The target is a phage protein of the NinX family, from Enterobacterales.

Target sequence: MSKISNLVGNRLDWAVAIAIGEKNPQISFGGGVCVVSHGHTQHRFLPSEEWSHGGPLIERFKVDFSSNHENGYEARCDDGQATGWQSGPTPLIAICRAVVAAKLGETVEMSDGFRDAQEEAKP

Starting nanobody (VHH), numbered sequentially along the chain: QVQLVESGGGLVQPGGSLRLSCAASGFTISSRYMSWVRQAPGEGFEWVSSITRGGVIDDGDSAKGRFTTSRDDAKNTLYLQMSNLQPEDTGVYYCATWDYSHPDPLPDSWGQGTQVTVSS

The predicted pose of the binder on its target:
């Protein structure tokens, strides 16, 4: 089990994909980036790093956001009964953690699901 | 041309230290998502660590507490400082890069790797 407060990078991106209902997100090349599939094509999914991927989560999940402290950013989904505010060093990380917390809780099992999503590297 | 060249591997005794380098050319290392991965004989690839273009570092379970990833933008070079090495750390170490704007799941580039052997 990993606390969502420790999730960044490909682990956080993978957890977001699970939280938003992607059925089989994968991690490319031994942990490089999260990949999601639509039909026969795969696409990188980097919501914690790329605004075009993570920004839409704000409207979809009614994310509340605050940047009022020198220690980073906080975010919460409108269903805040279960998790409350989540923090992150960037706006997208805080937003992604808030979505994951709302859908999956404040801890996430990464070992089995994350390793199953990895794929063999190809040159 | 985009190129990554790993170096700094070698033979060390258990408990020893090594510093791996990944020299990049053809792109600015701070504009990319970068990873260290490794492959032991007969095993698949194992994620060691990654660094985002914003400098956010994440470590895999095998690296936590023992390895430190850093980036020198002036030298356009990614580093992996390894300490307290054990035989289980033996393998070929690669660095890989992804351009944030590309949709392709495969890395945009990766090197030939550098061998790390931990043996008494």
């Amino acid at each position: 089990m990993s606390k969502i407060s420790n999730l960044v990078g490909n682990r956080l991106d993978w957890a977001v994909a699970i939280a938003i209902g992607e059925k089989n997100p994968q991690i490319s090349f031994g942990g490089g980036v999260c990949v999601v599939s639509h039909g026969h094509t795969q696409h990188r999914f980097l919501p914690s790093e790329e605004w075009s991927h993570g920004g839409p989560l704000i409207e979809r999940f009614k994310v509340d956001f605050s940047s009022n402290h020198e220690n980073g950013y906080e975010a919460r989904c409108d269903d805040g009964q279960a998790t409350g505010w989540q923090s992150g060093p960037t706006p997208l990380i805080a937003i992604c953690r808030a979505v994951v917390a709302a859908k999956l809780g404040e801890t996430v099992e990464m070992s089995d699901g994350f390793r199953d999503a990895q794929e063999e590297a190809k040159p | 041309q985009v190129q990554l060249v790993e170096s700094g591997g070698g033979l060390v005794q258990p408990g020893g230290s090594l510093r791996l380098s990944c020299a990049a050319s053809g792109f600015t290392i701070s504009s990319r998502y970068m990873s260290w991965v490794r492959q032991a004989p007969g095993e698949g690839f194992e994620w060691v660590s990654s660094i985002t273009r914003g400098g956010v570092i994440d470590d895999g379970d095998s690296a936590k507490g023992r390895f430190t990833t850093s980036r020198d933008d002036a030298k356009n070079t990614l580093y992996l400082q390894m300490s307290n090495l054990q035989p289980e750390d033996t393998g070929v170490y690669y660095c890989a890069t992804w351009d944030y704007s590309h949709p392709d799941p495969l890395p945009d580039s990766w090197g030939q790797g550098t061998q790390v052997t931990v043996s008494s």

All structures and outcomes here are computed, with each verdict on binding predicted from the score of a modelled interface rather than measured.

## Design 1: Pro103 and Leu106

Two CDR3 residues change, Pro103 to Tyr and Leu106 to Ile. Both hydrogen-bond to target Arg44 through their main chain, Pro103 in a backbone-to-backbone pairing. By the score, this design is inferior to the starting nanobody, which remains the reference. No reliable pose emerges. Losing the proline may loosen the loop, but the two substitutions cannot be separated here.

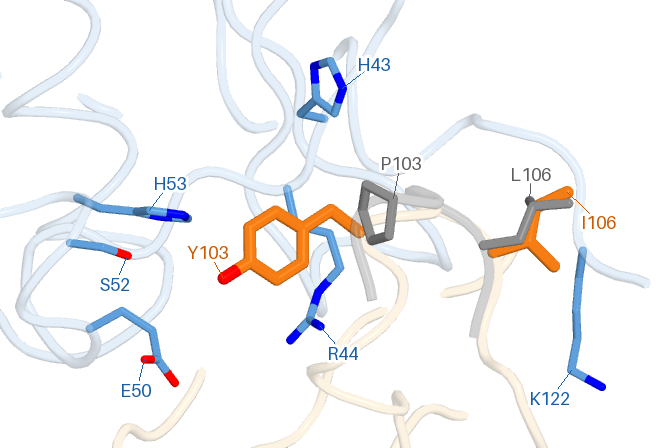
Pro103 to Tyr and Leu106 to Ile near target His43, Arg44 and Glu50, with old side chains gray, new ones orange and target residues blue. The close-ups each come from a single predicted structure, whose polar contacts are dashed; the text counts only contacts that most of the models share.

## Design 2: Thr52

In CDR2, Thr52, which rests against target Glu49, goes to Gly. The result is superior by the score and becomes the reference. Gly52 only grazes Glu49, but binder Asp58 gains a hydrogen bond to the backbone of target Asn10, and binder Tyr100 now leans on target Glu50. The benefit seems indirect, perhaps a small resettling of the loops in this particular background.

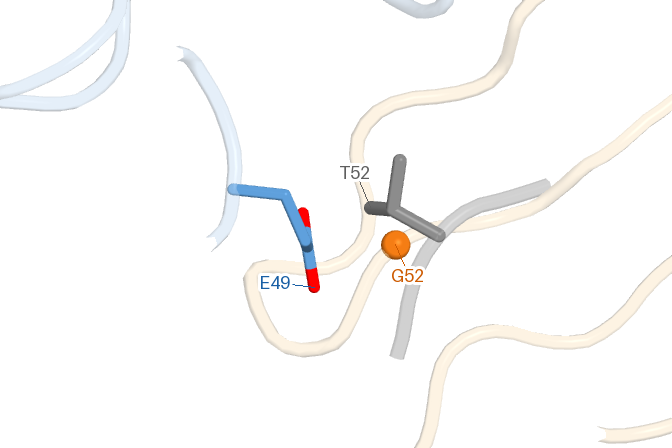
Thr52 to Gly beside target Glu49.

## Design 3: Leu106

Leu106 to Ile is now made alone, at a position that in the reference just brushes target Ser28. The score is essentially unchanged, and the substitution is not kept. Ile106 has no persistent contact, and binder Asp104 loses its main-chain hydrogen bond to target Arg44 at no evident cost. That points to Pro103 to Tyr as the likelier problem in design 1.

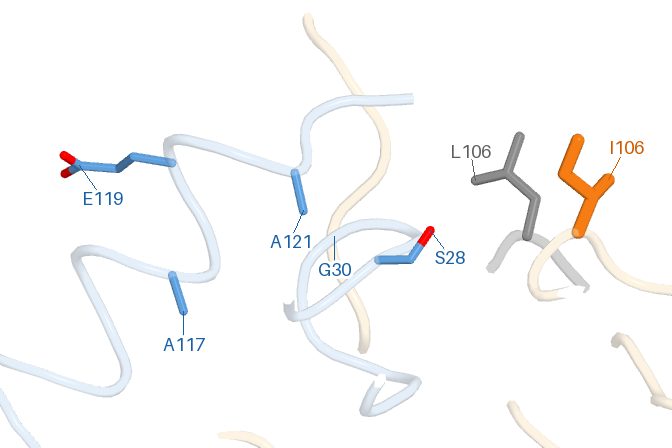
Leu106 to Ile, with target Ser28, Gly30 and Glu119.

## Design 4: Ser50 and Asp99

This design combines Ser50 to Asp in CDR2 with Asp99 to Ala in CDR3. Ser50 lightly touches target Gly31 and Gly32, while the Asp99 backbone bonds to target Arg44. It proves far inferior by the score, and the model cannot place it confidently. A carboxylate confined against glycines would be poorly compensated, although the alanine may contribute too.

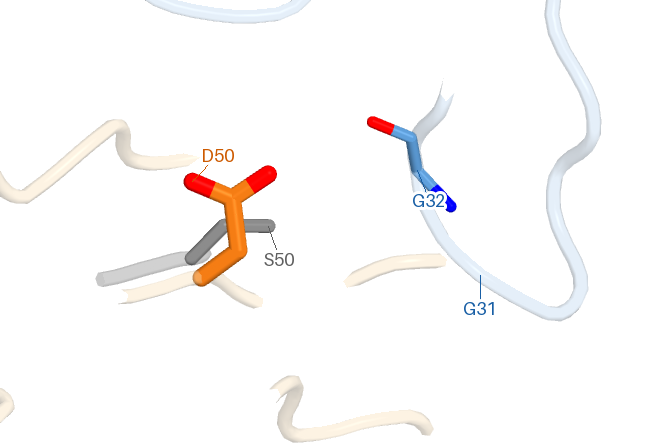
Ser50 to Asp next to target Gly31 and Gly32.

## Design 5: Ser50

Binder Ser50, at the edge of those same target glycines, goes to Gln. The score puts this design below the reference. Gln50 reaches target Asn10, but binder Tyr33 loses its packing against target Val33. Taken with the aspartate result, this suggests there is little room for anything larger than serine.

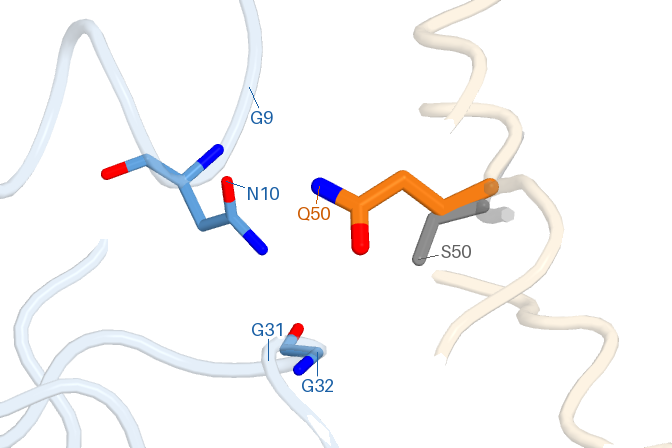
Ser50 to Gln among target Gly9, Asn10, Gly31 and Gly32.

## Design 6: Pro107

Pro107 to Arg replaces a CDR3 residue that lies against target Gly30. This design is inferior by the score. The Arg107 backbone picks up a hydrogen bond to target Arg44, while binder Asp99 loses its own. The proline probably helps shape the loop in a way that a flexible, charged residue cannot.

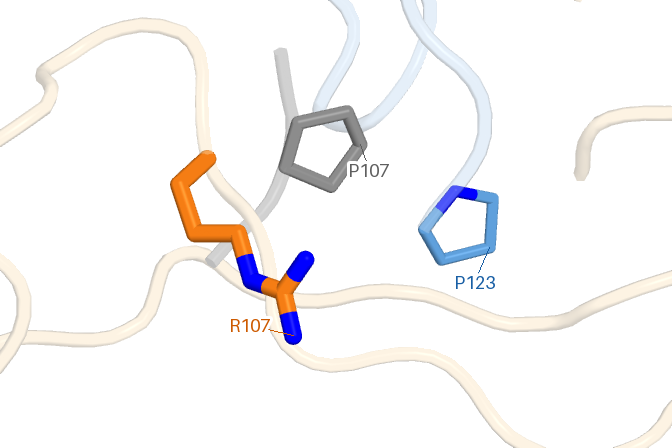
Pro107 to Arg with target Pro123, the old binder superposed on the new pose.

## Design 7: Arg53

Arg53 to Gly removes a CDR2 side chain that forms a salt bridge with target Glu50; the residue also hydrogen-bonds to target Glu49. By the score the design is far inferior, and it has no dependable pose. The acidic loop likely needs this long, positive hydrogen-bond donor, and glycine may also slacken CDR2.

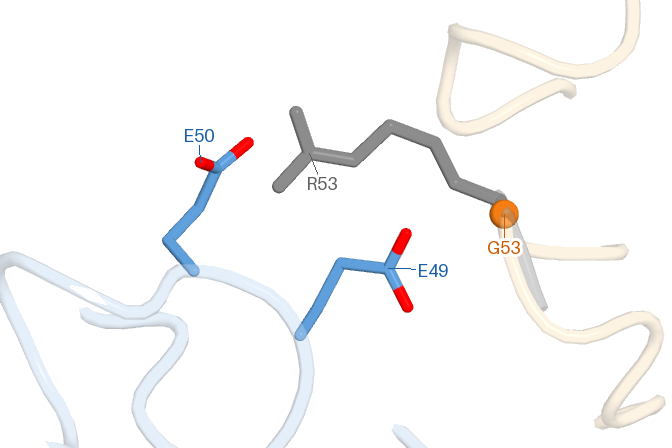
Arg53 to Gly near target Glu49 and Glu50, the variant overlaid on the earlier pose.

## Design 8: His102

His102 to Ser alters a CDR3 residue whose main chain bonds to target Arg44. The design scores about level with the reference and is not carried forward. Ser102 makes the same bond, so the imidazole appears dispensable.

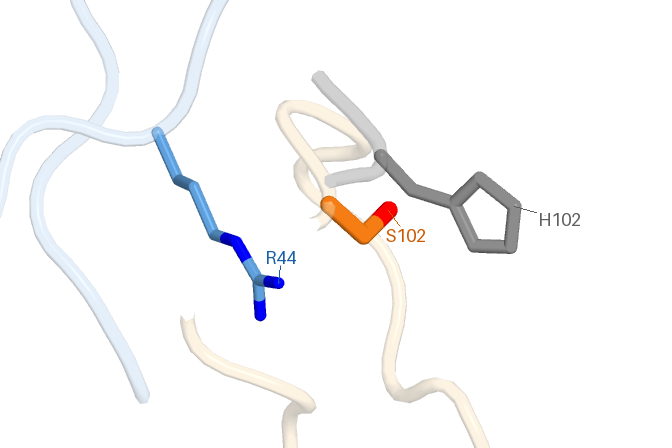
His102 to Ser beside target Arg44, the old binder superposed on the new pose.

## Design 9: Asp99 and Tyr100

In CDR3, Asp99 goes to Pro and Tyr100 to Phe. Asp99 makes its backbone bond to target Arg44, and Tyr100 packs against target Glu50. The pair is inferior by the score. Pro99 keeps the bond, but Phe100 only skims Arg44 and Glu50. Further away, binder Trp47 loses contact with target Arg11, and binder Asp58 with target Val8. Either the missing hydroxyl or the stiffer backbone could be responsible.

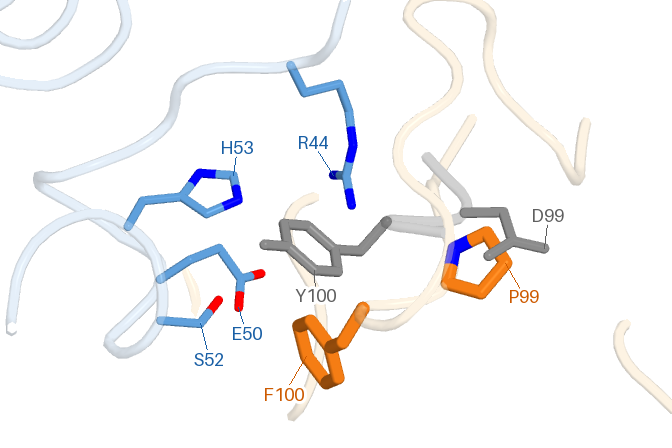
Asp99 to Pro and Tyr100 to Phe, with target Arg44, Glu50 and His53.

## Design 10: Tyr33

Tyr33 to Asn changes a CDR1 residue that hydrogen-bonds to the backbone of target Gly32 and lies against target Val33 and Glu49. Judged by the score, the design is inferior. Asn33 retains only a faint contact with Glu49, presumably being too short to span the site.

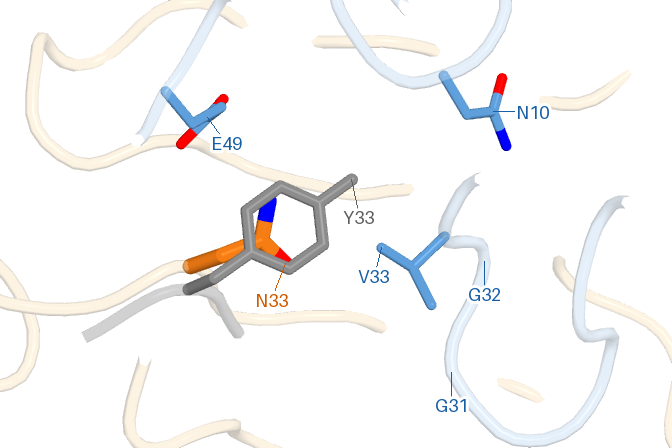
Tyr33 to Asn facing target Gly32, Val33 and Glu49.

## Design 11: Trp98, His102 and Pro105

CDR3 takes three substitutions: Trp98 to Tyr, His102 to Tyr and Pro105 to Asp. On the target, Trp98 covers Gly31, Val33 and Arg44, His102 bonds through its backbone to Arg44, and Pro105 bonds to Ser28 and sits on Val35. The combination is inferior by the score. Tyr102 preserves its bond, but Tyr98 no longer reaches Gly31, and Asp105 trades both proline contacts for a glancing one with target Phe29. Reduced packing at 98 and 105 is a plausible cause, though neither is isolated.

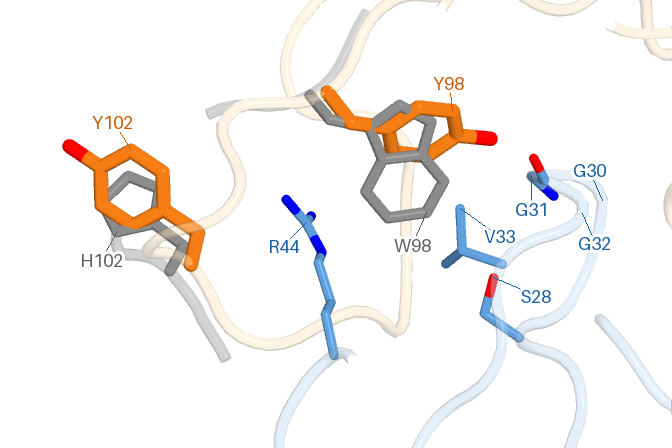
Trp98 to Tyr and His102 to Tyr, with target Gly31, Val33 and Arg44.

## Design 12: Tyr33, Asp99 and Leu106

Here the substitutions are Tyr33 to Arg, Asp99 to Trp and Leu106 to Ile. Tyr33 contacts target Gly32, Val33 and Glu49, Asp99 has its backbone bond to target Arg44, and Leu106 grazes target Ser28. This design is superior by the score, and all three pass into the new reference.

Arg33 keeps the packing on Val33 and Glu49 and adds a salt bridge to Glu49, while Trp99 and Ile106 make no lasting contact. The pose moves: binder Asp58 settles against target Asn10, binder Trp47 leaves target Asn10 and Arg11, and binder Val56 leaves target Ile93. Arginine's reach and charge offer an attractive explanation, but it is not tested alone, and Trp99 could act through loop shape.

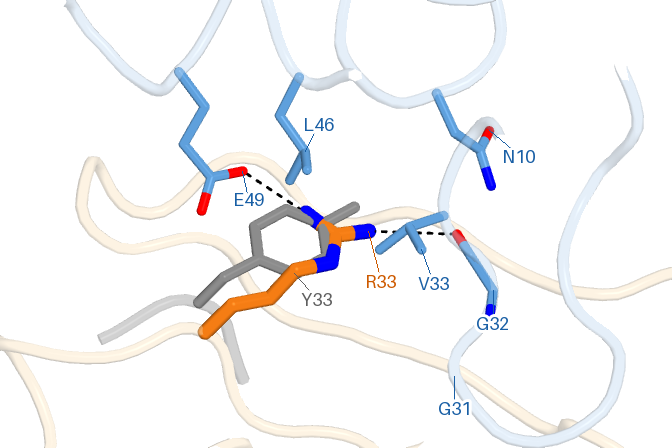
Tyr33 to Arg among target Gly32, Val33 and Glu49.

## Design 13: Gly52 and Pro105

Gly52 to Thr restores the original CDR2 residue, alongside Pro105 to Asp. Gly52 scarcely meets target Glu49, and Pro105 holds target Ser28 and Val35. The score rates this design far inferior.

Locally it looks appealing: Thr52 packs against Glu49, Asp105 bonds to Ser28 and forms a salt bridge with target Arg44, and binder Arg33, Ser35 and Val37 gain contacts around target Gly30 and Gly31. However, two backbone pairings disappear, binder Trp47 with target Phe29 and binder Pro103 with Arg44, along with Pro103's packing on target His43. These losses may outweigh the additions.

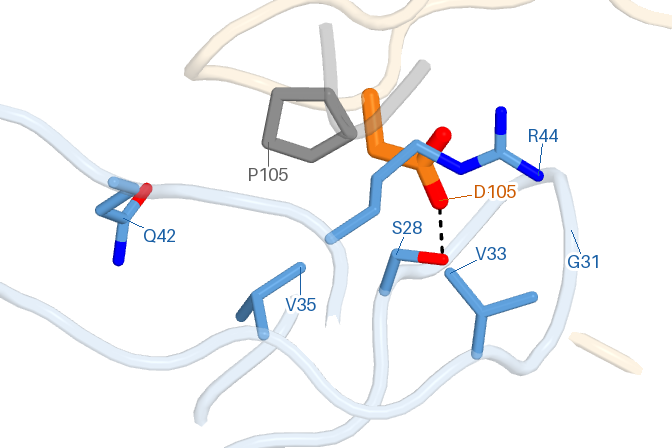
Pro105 to Asp near target Ser28, Val35 and Arg44.

## Design 14: Arg33, Trp98 and Pro107

Arg33 goes to Trp, Trp98 to Asn and Pro107 to Thr. On the target, Arg33 engages Val33 and Glu49, Trp98 spans Gly31, Val33 and Arg44, and Pro107 rests on Gly31. The outcome is far inferior by the score, with no trustworthy pose. A salt bridge, a large aromatic surface and a loop constraint go at once, so the loss cannot be apportioned.

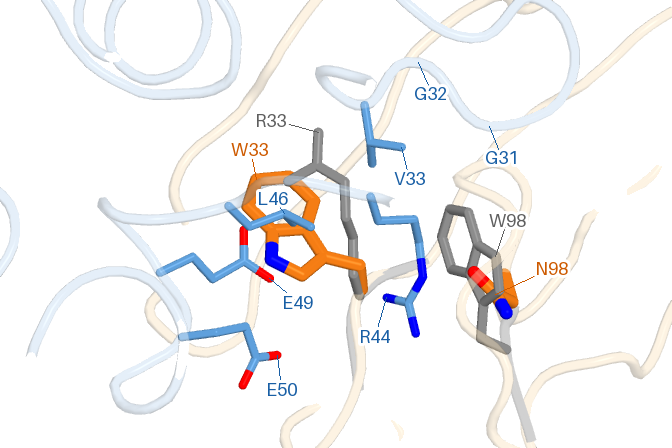
Arg33 to Trp and Trp98 to Asn near target Val33, Arg44 and Glu49, the variant overlaid on the earlier pose.

## Design 15: Ile57 and Trp98

Ile57 to Thr, at a CDR2 position without steady target contact, accompanies Trp98 to Asp, which replaces the ring lying on target Gly31, Val33 and Arg44. By the score this is far inferior to the reference, and its placement is uncertain. The tryptophan's contacts make it the stronger suspect.

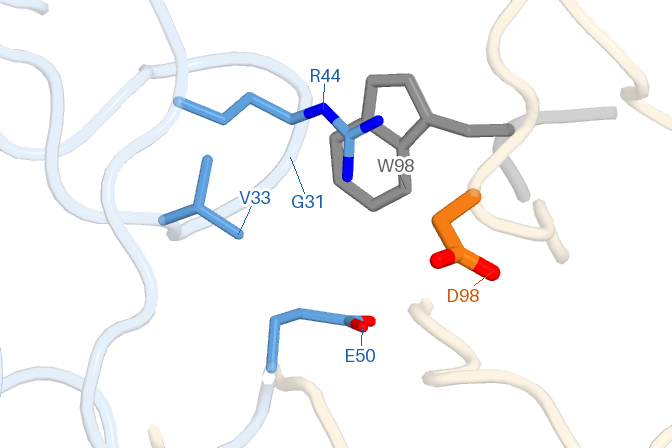
Trp98 to Asp with target Gly31, Val33 and Arg44, the variant overlaid on the earlier pose.

## Design 16: Gly52 and Val56

In CDR2, Gly52 to Thr is paired with Val56 to Phe. Gly52 brushes target Glu49, and Val56 packs against target Val8. Superior by the score, this design becomes the reference with both substitutions. Thr52 again meets Glu49, and Phe56 extends across target Val8, Pro89 and Ile93. Fuller coverage of that hydrophobic patch is the likely gain, although it is not isolated. Threonine is evidently acceptable here, which shifts suspicion in design 13 toward Asp105.

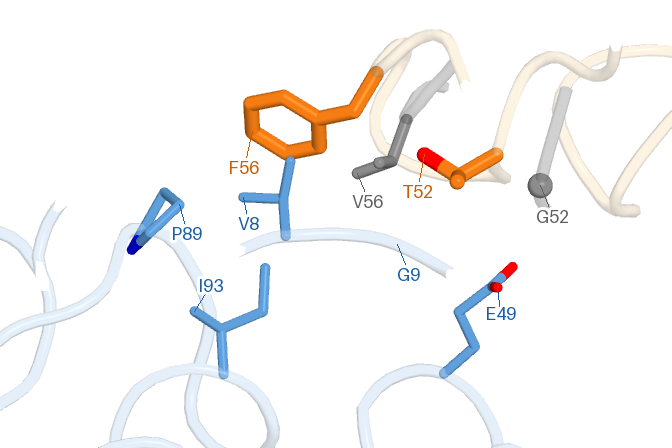
Val56 to Phe and Gly52 to Thr, with target Val8, Glu49, Pro89 and Ile93.

## Design 17: Trp98

Trp98 to Asp is made alone, removing the indole from target Gly31, Val33 and Arg44. The design is far inferior by the score and yields no convincing pose. This substitution therefore suffices for a large predicted loss. Despite the nearby arginine, the site apparently needs broad packing more than a complementary charge.

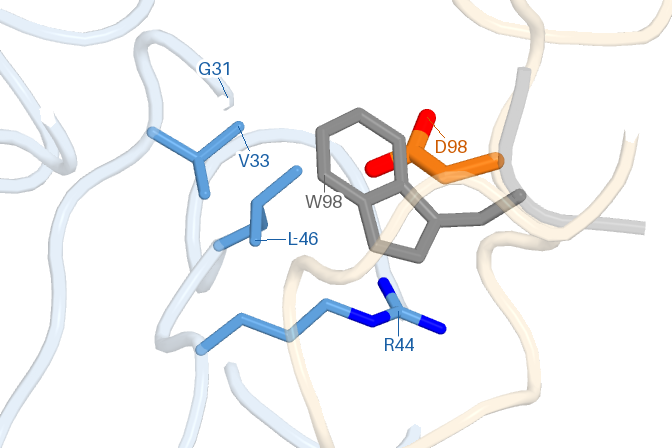
Trp98 to Asp beside target Gly31, Val33 and Arg44, the variant overlaid on the earlier pose.

## Design 18: Pro107

Pro107 to Arg is tried on the current reference, where the proline only lightly touches target Gly30 and Gly31. The score finds it far inferior. Arg107 makes no stable contact, and the pose shifts. Binder Arg33 leaves target Val33 for target Gly9 and Asp13, and binder Arg53 gains a salt bridge to target Glu49, while framework Glu46 and Trp47 lose their hold on target Phe29. As in design 6, the proline seems to matter through loop geometry.

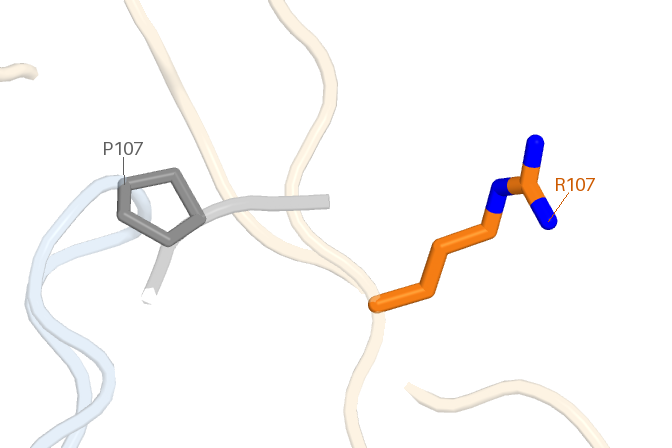
Pro107 to Arg, the old binder superposed on the new pose, with no target residue close enough to draw.

## What the predictions favor

The best design overall is design 16, far superior to the start by the score, with a moderately confident predicted interface. It carries Tyr33 to Arg, Val56 to Phe, Asp99 to Trp and Leu106 to Ile, with position 52 back at threonine.

Final sequence: QVQLVESGGGLVQPGGSLRLSCAASGFTISSRRMSWVRQAPGEGFEWVSSITRGGFIDDGDSAKGRFTTSRDDAKNTLYLQMSNLQPEDTGVYYCATWWYSHPDPIPDSWGQGTQVTVSS

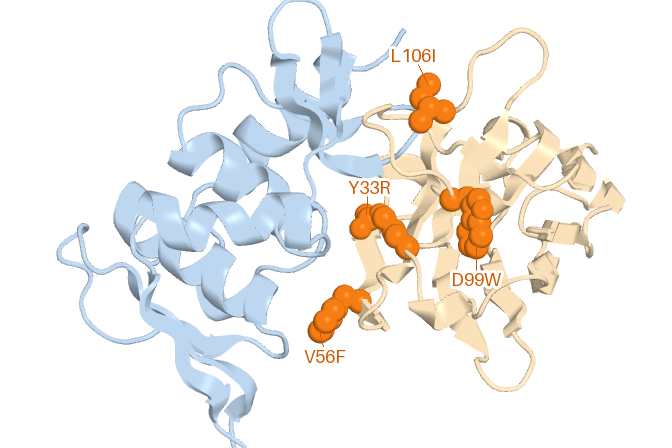
The final complex, target pale blue and binder pale orange, with side chains that differ from the start as orange spheres.

The predictions favor a large aromatic at binder position 98, preferably tryptophan, over target Gly31, Val33 and Arg44, and phenylalanine at 56 on the hydrophobic patch of target Val8, Pro89 and Ile93. The acidic loop at target Glu49 and Glu50 is best met by long, positive side chains, Arg33 and Arg53. The support for Arg33 and Phe56 comes from combined substitutions.

Main-chain bonds carry much of the rest: binder Trp47 to target Phe29, binder His102 and Pro103 to target Arg44, and binder Pro105 to target Ser28. The predictions favor keeping the prolines at 103, 105 and 107, with the clearest evidence at 107, and a small residue at 50. Binder positions 52, 102 and 106 allow some variation.

They disfavor shortening the side chains at 33, 53 or 98, enlarging 50, and placing aspartate at 98, or probably 105, as a partner for target Arg44. On this target, a new salt bridge is not predicted to make up for lost packing and backbone pairing.